# Substitutions in a nanobody against a DUF1476 protein

The target is a DUF1476 domain-containing protein from Rhodospirillales.

Target sequence: MEDDHKKSGKKVLEERKRAFEAKYQQDEEIKFKTRNRANRLLGLWLAGKFGFGEAQTQAYAKDMIETGFADPEGAGVIAKALGDLATHGQNMSEHGLKREMERLTAIASEQIITEMLGDNA

Starting nanobody, numbered sequentially along the chain: EVQLQESGGGLVQAGGSLRLSCAASGSIEPYEFAGWYRQAPGKQREVVAVISQRGSTYYVDSVKGRFTISRDNAKNTVYLQMNSLKPEDTAVYYCNVQNIETLSGSEWGKGTLVTVSS

Backbone model:
């Protein structure tokens, strides 16, 4: 039997996040911010794998954001990432990259929602 | 911290045109996106148009072909040309700049009212 007392604070936060998501699930501002944040996170993650310095990392993340902006369906971002991985001698399947992108999108969504809840405090 | 000032709103008949301007108190080049959002009475604020540092644009489907976003970097100003206006375009229009690289995010203008009469 689970001990609800240990998880009470996290349950309240998770309930507030779910209520916010249900109310604003189709909010275009949230969708737009989440997509851009996820593309930036992907760029940062890849730049780390490529060993880029700080200036090159920021430039690469901006390129990834621009690529996603030009093709909101996400195919352009995946194609760019696979090409850049190959150029830097990294082995990753398209399937593996898409799973990583799903993970990063979930992180981006939590960040955007948390920021908006903080702004509404 | 940049401050944004919108202008150009007003009353216009359906089918008419308006041009909104958003003047920034300083450089907007550090911001990845600049754009226009709108909020109709009783509705949530929605994105209308966004322009990136490199000049790429995004428009919500309801305004495609009618609205054009542009920027003048020398004047730190963002424009929204609104043509073929419809009563459903009635809203307060807000200028916004976003720094997606940080969690602190964005700066907003105070808004300018656009009313489109039938």

All structures and binding effects here come from computation rather than measurement.

## E32->F and I100->M

Do E32->F and I100->M weaken binding?

Prediction: No, they strengthen it greatly.

In the binder's CDR1, E32 only grazes target K62, whereas the new phenylalanine rests against K62 and I65. In CDR3, position 100 trades packing on target N36 and I65 for a backbone hydrogen bond to R40. Binder V47 and Y58 also reach the target's own F32. The new ring plausibly buries more nonpolar surface, though neither substitution is tested alone. This variant becomes the parent sequence.

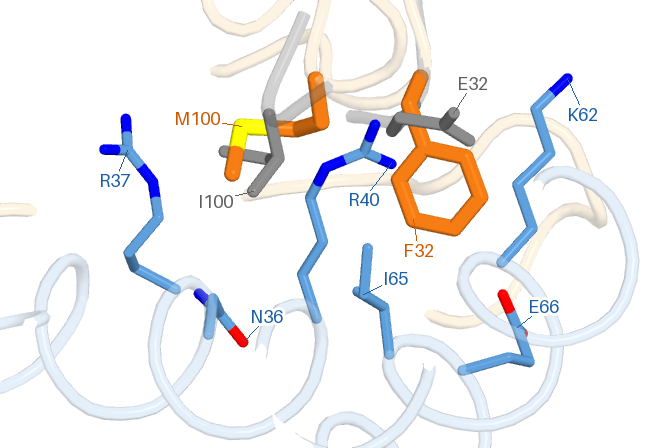
E32->F and I100->M near target N36, R40, K62 and I65, with old side chains gray, new ones orange and target residues blue. These views use one predicted model apiece and draw its polar contacts as dashes; the text goes by what most predictions agree on, which may be fewer bonds.

## L103->I and S106->R

If we make L103->I and S106->R, do we lose affinity?

Prediction: Yes, affinity falls.

CDR3 residue 103 moves from target R37 and R40 to K33, E115 and M116. Previously unengaged, position 106 forms a salt bridge with target E29 but brings positive charge near K33. That repulsion, along with binder M100's lost hydrogen bond, may outweigh the bridge. The parent sequence stays.

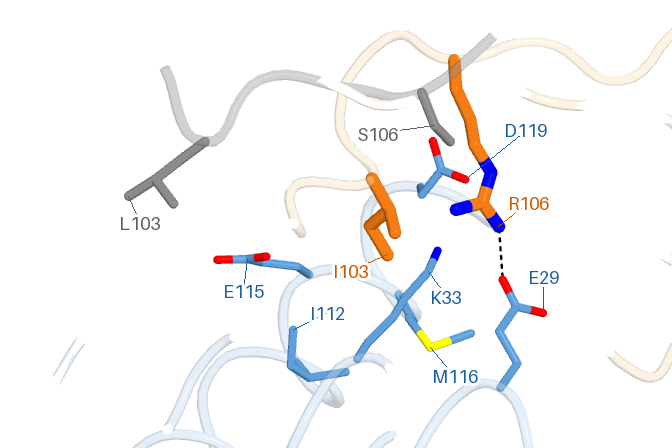
L103->I and S106->R near target E29, K33, E115 and M116, with the old binder laid onto the new pose.

## F33->W and S56->N

What do F33->W and S56->N do to binding?

Prediction: They weaken it sharply.

In CDR1, tryptophan keeps target N36 and F69 but exchanges I65 for F32. In CDR2, asparagine preserves the hydrogen bond to target E66 and adds contact with A70. Binder V47 leaves target F32, and binder M100 loses its bond to R40, so the larger ring may be shifting the interface. Neither substitution is kept.

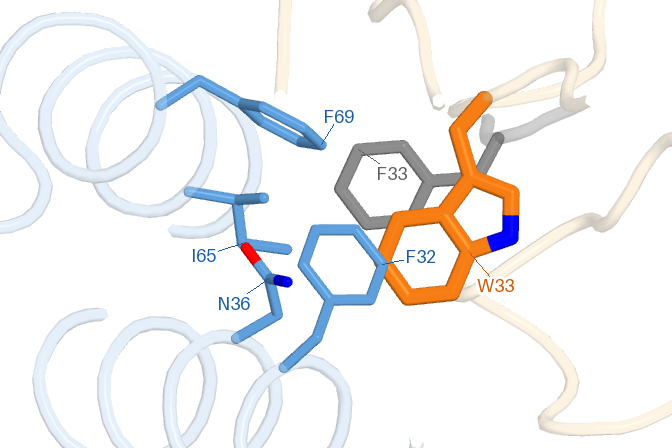
F33->W among target F32, N36, I65 and F69.

## V50->P and S52->A

Do V50->P and S52->A weaken binding?

Prediction: Yes, by a wide margin.

In the parent's CDR2, V50 lies against target F32 and F69, while S52 hydrogen-bonds to target E66. The variant cannot be placed reliably, so its contacts are unknown, and it is dropped. Alanine lacks the bonding hydroxyl, and proline may distort the strand.

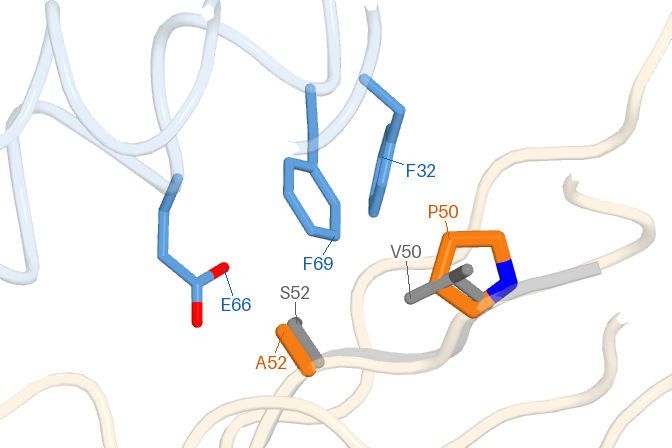
V50->P and S52->A beside target F32, E66 and F69.

## S52->V and E101->V

If we make S52->V and E101->V, do we lose affinity?

Prediction: Yes, affinity falls steeply.

Binder S52 hydrogen-bonds to target E66, and E101 in CDR3 makes a salt bridge with target K62 and a backbone hydrogen bond to R40. Valine offers neither hydroxyl nor charge, which may explain why no dependable binding mode emerges. The parent sequence stands.

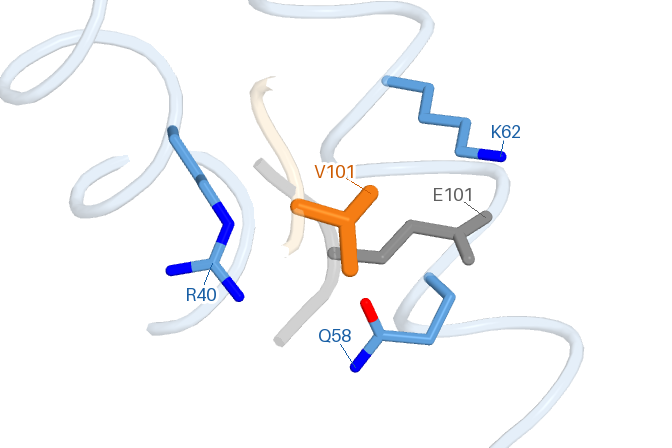
E101->V near target R40, Q58 and K62.

## S56->N and Y58->D

What do S56->N and Y58->D do to binding?

Prediction: They weaken it.

In CDR2, N56 keeps the hydrogen bond to target E66 and also bonds to its backbone. D58 gains a salt bridge with target R35 but gives up tyrosine's packing against F32 and F69. The polar gains seem not to repay the lost aromatic contact, and the variant is set aside.

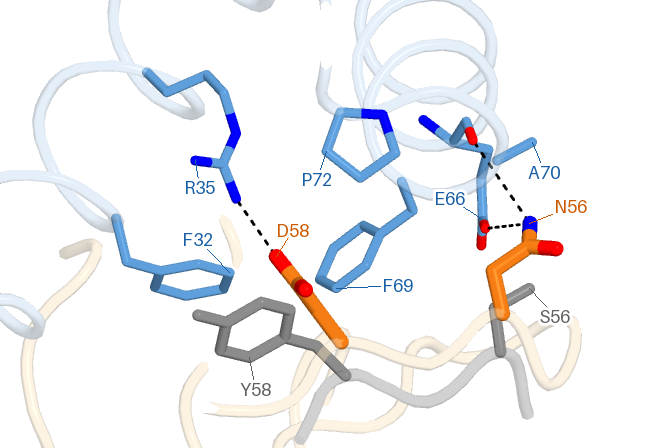
S56->N and Y58->D with target F32, R35, E66 and F69.

## S52->N and T57->Y

Do S52->N and T57->Y weaken binding?

Prediction: Yes, severely.

In the parent's CDR2, S52 bonds to target E66 and sits against F69, which binder T57 only brushes. The variant's position on the target is uncertain, but larger side chains might crowd this patch. The parent sequence is retained.

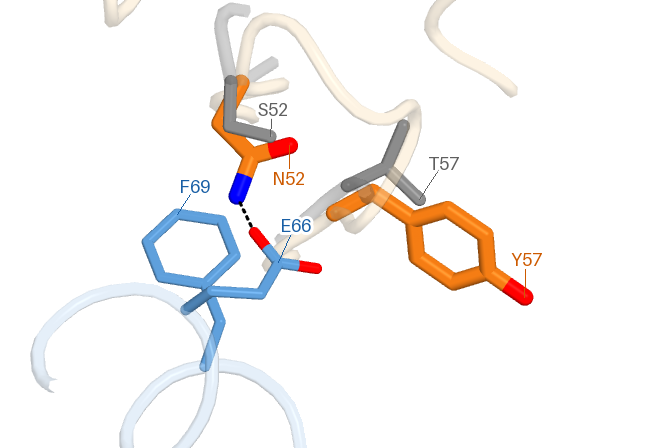
S52->N and T57->Y next to target E66 and F69.

## S56->T and E101->W

If we make S56->T and E101->W, do we lose affinity?

Prediction: Yes, a great deal.

Threonine preserves serine's contacts with target E66 and F69 and adds A70. Tryptophan lies against target Q58, abandoning glutamate's salt bridge to K62 and backbone bond to R40. Those losses look like the likelier cause, and the pair is discarded.

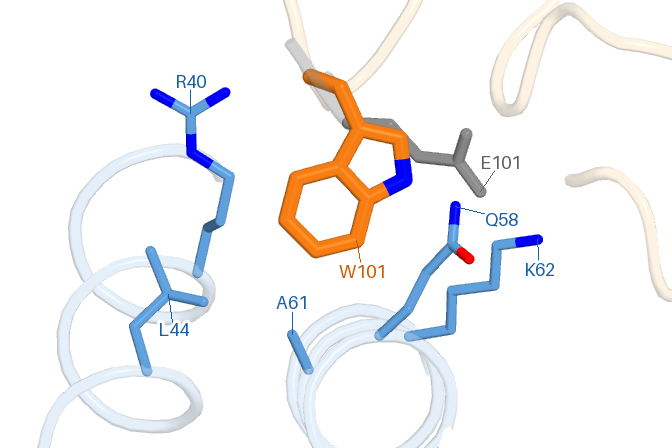
E101->W near target R40, Q58 and K62.

## R54->H and G105->A

What do R54->H and G105->A do to binding?

Prediction: They weaken it greatly.

R54 in CDR2 forms a salt bridge with target D63, which a mostly neutral histidine is unlikely to keep. G105 has no lasting target contact, though alanine could restrict the CDR3 backbone. Without a trustworthy model of the complex, the cause stays open. Neither change carries forward.

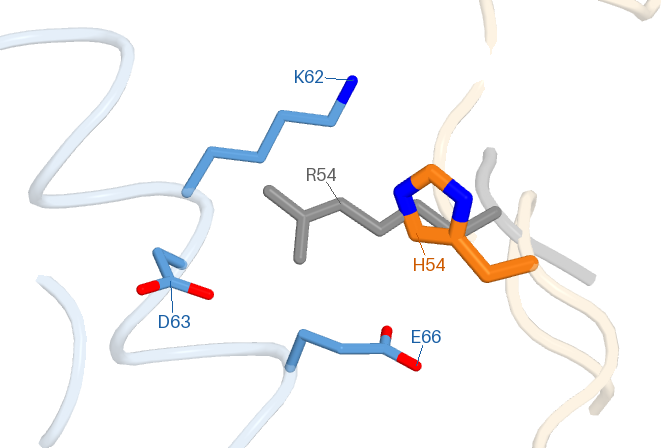
R54->H beside target K62, D63 and E66.

## F32->E and E101->K

Do F32->E and E101->K in the binder weaken binding?

Prediction: Yes, drastically.

Reverting position 32 removes the ring that covers target K62 and I65. Lysine at 101 reverses the charge facing target K62 and R40, probably turning attraction into repulsion. No convincing arrangement is found, and the parent sequence stays.

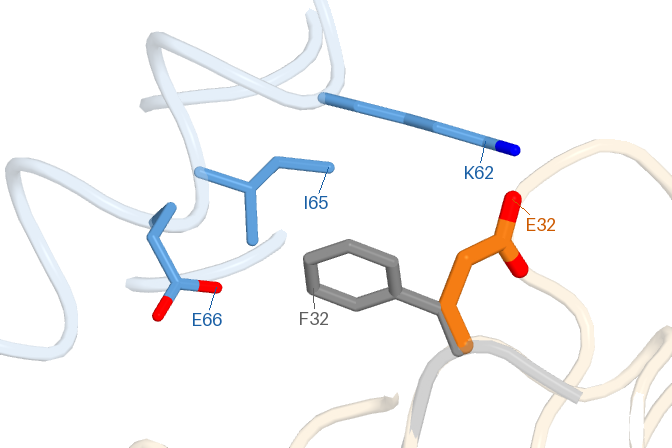
F32->E near target K62, I65 and E66, with the variant laid onto the parent's pose.

## F33->W and E101->Y

If we make F33->W and E101->Y, do we lose affinity?

Prediction: Yes, affinity drops sharply.

Tryptophan adds bulk where binder F33 meets target N36, I65 and F69, and tyrosine cannot replace E101's salt bridge with target K62. Either could hurt, but the modelled complex is too uncertain to tell. The variant is dropped.

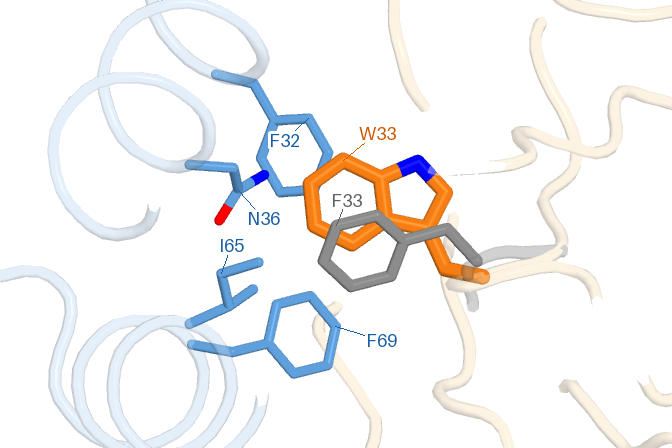
F33->W near target F32, N36, I65 and F69, with the variant overlaid on the parent's pose.

## F33->A and Y58->L

What do F33->A and Y58->L do to binding?

Prediction: They weaken it severely.

Both parent rings touch target F69, with F33 also reaching target N36 and I65, and Y58 reaching target F32. Shrinking them probably strips away much of that packing, although the new contacts cannot be assigned. The parent sequence is unchanged.

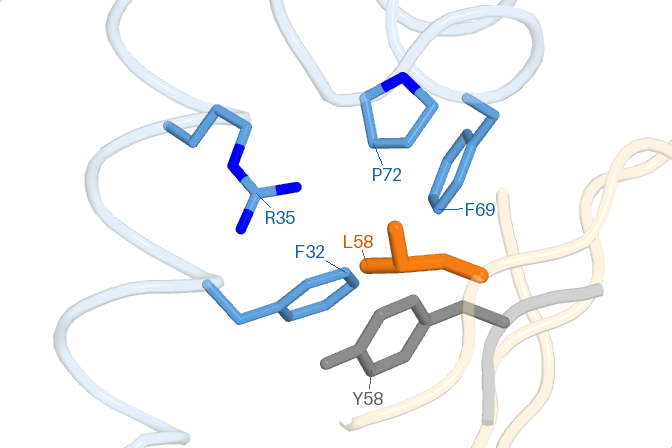
Y58->L among target F32, R35, F69 and P72.

## F33->Y and R54->Q

Do F33->Y and R54->Q weaken binding?

Prediction: No, they strengthen it.

Tyrosine stays against target N36 and F69, exchanges I65 for K33, and adds a hydrogen bond to N36. Glutamine keeps contact with target E66 but loses the D63 salt bridge, which therefore appears dispensable. In the framework, binder Y37 gains a hydrogen bond to target K33, and binder Q44 reaches target K23. The added polar contacts may account for the gain. This variant becomes the parent sequence.

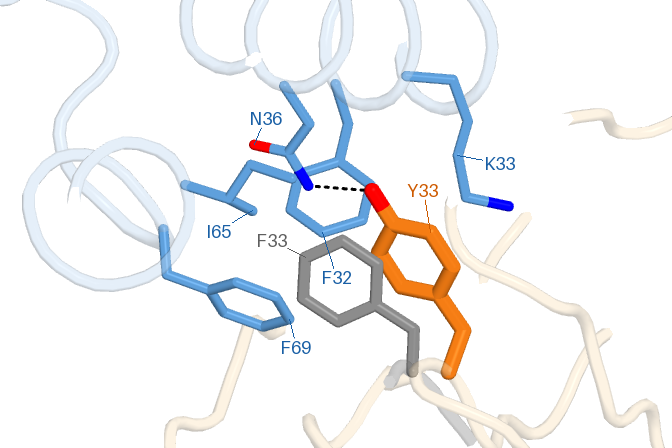
F33->Y with target F32, K33, N36, I65 and F69.

## S56->V and T102->Q

If we make S56->V and T102->Q, do we lose affinity?

Prediction: Yes, the loss is large.

Valine touches target E66 and F69 but cannot make serine's hydrogen bond to E66. CDR3 residue 102 goes from skimming target R37 and E115 to no stable contact. Binder Y33 and Y37 also lose their hydrogen bonds, suggesting wider disruption. Neither substitution is kept.

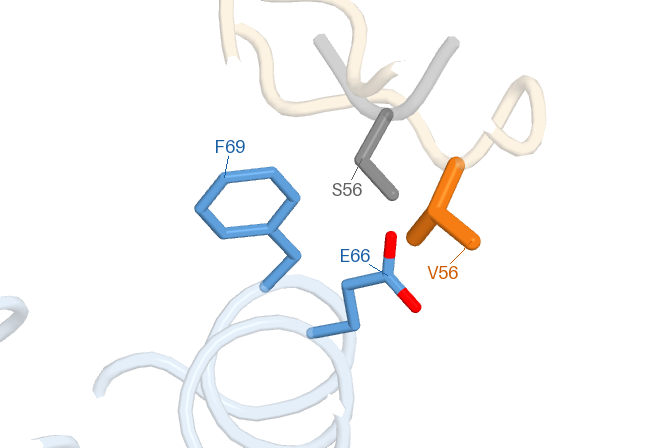
S56->V beside target E66 and F69.

## Y33->K and Y58->R

What do Y33->K and Y58->R do to binding?

Prediction: They weaken it greatly.

In the parent, both tyrosines lean on target F69, while Y33 hydrogen-bonds to target N36 and Y58 to target E28. Flexible, charged side chains are probably poor replacements around an aromatic patch. The variant has no reliable placement and is discarded.

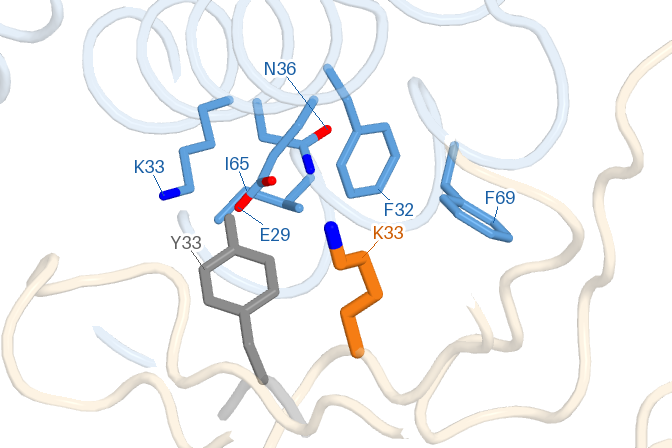
Y33->K near target E29, K33, N36 and F69.

## Y33->I and S52->W

Do Y33->I and S52->W weaken binding?

Prediction: Yes, very much.

The substitutions remove the hydroxyls from residues that hydrogen-bond to target N36 and E66. Tryptophan may also be too large for serine's place beside target F69, though there is no dependable structure to confirm a clash. The parent sequence stands.

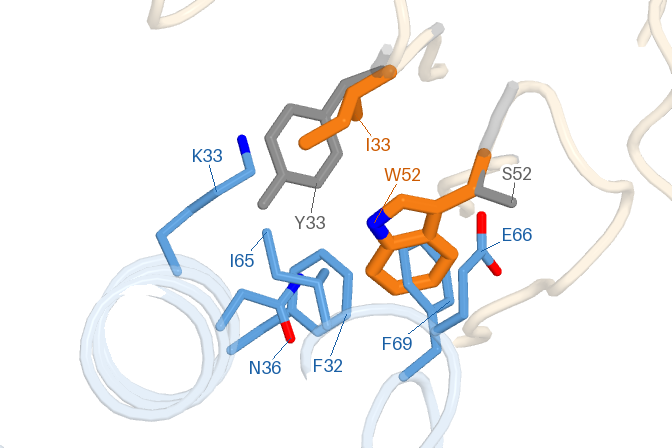
Y33->I and S52->W near target N36, E66 and F69, with the variant laid onto the parent's pose.

## V50->G and S106->T

If we make V50->G and S106->T, do we lose affinity?

Prediction: Yes, affinity falls steeply.

Glycine loses valine's contact with target F32 and scarcely reaches F69, while position 106 has no steady contact before or after. Binder Y33 and Y37 lose their hydrogen bonds too. A gap at position 50 could be loosening the surrounding interface. The variant is set aside.

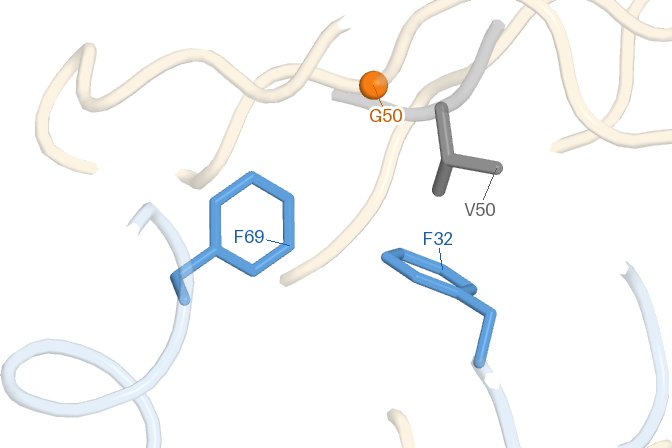
V50->G facing target F32 and F69.

## Y33->L and Y58->K

What do Y33->L and Y58->K do to binding?

Prediction: They weaken it sharply.

Both rings against target F69 disappear, and the binding mode becomes uncertain. Leucine remains hydrophobic, whereas lysine brings charge to where Y58 covers target F32 and F69. This pair alone cannot separate the effects, and the parent sequence stays.

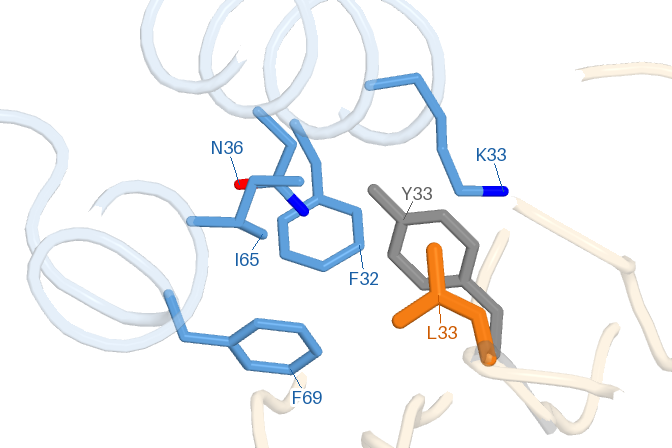
Y33->L near target K33, N36 and F69, with the variant overlaid on the parent's pose.

## Y33->L and M100->I

Do Y33->L and M100->I weaken binding?

Prediction: No, they strengthen it.

Leucine keeps only target F69, giving up K33 and the hydrogen bond to N36. Isoleucine, the original residue at 100, touches target R40, K62 and I65 just as methionine does. Binder V47 returns to target F32, and binder S52 and S56 settle against E66. These contacts do not clearly explain the gain. Still, since leucine is tolerated here, Y58->K looks like the likelier problem in the previous variant. Both substitutions are kept.

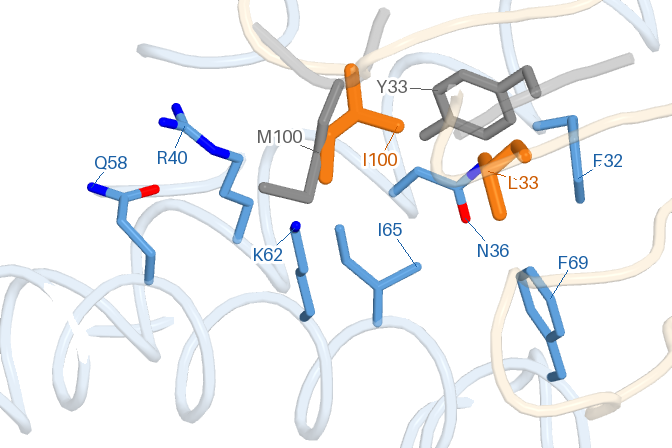
Y33->L and M100->I with target N36, R40, K62, I65 and F69.

## The resulting design

This last variant is the best overall and is predicted to bind far better than the starting nanobody. Its net changes are E32->F, F33->L and R54->Q.

Final sequence: EVQLQESGGGLVQAGGSLRLSCAASGSIEPYFLAGWYRQAPGKQREVVAVISQQGSTYYVDSVKGRFTISRDNAKNTVYLQMNSLKPEDTAVYYCNVQNIETLSGSEWGKGTLVTVSS

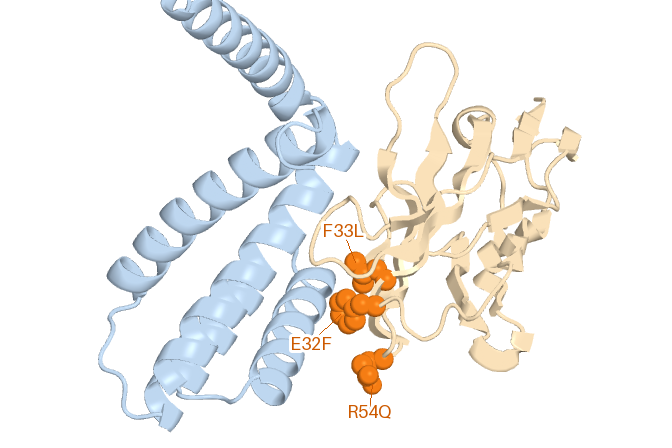
The final complex, with the target pale blue, the binder pale orange and side chains that differ from the start as orange spheres.

## What this target wants from a binder

The predictions favor nonpolar cover for target F32 and F69, supplied by binder L33, V47, V50 and Y58. Every variant replacing V50 or Y58 fares worse. Position 33 is more permissive: phenylalanine, tyrosine and leucine all appear in improved designs, while tryptophan, alanine, lysine and isoleucine appear only in poorer ones. Nearby, target K62 and I65 suit phenylalanine at binder position 32 and isoleucine or methionine at 100.

Around this patch, the predictions favor small hydroxyl side chains, binder S52 and S56, facing target E66. They also favor acidic E101 near target R40 and K62, although its salt bridge is not seen in the final model. Binder Y37, R45 and W108 extend the interface to target E29, and binder L103 reaches the helix carrying I112, E115 and M116.

Because the substitutions come in pairs, these individual preferences are inferences. Together, the predictions argue against replacing those serines or E101, putting glycine or proline at 50, or trading the ring of Y58 for a charge, even when that creates a salt bridge.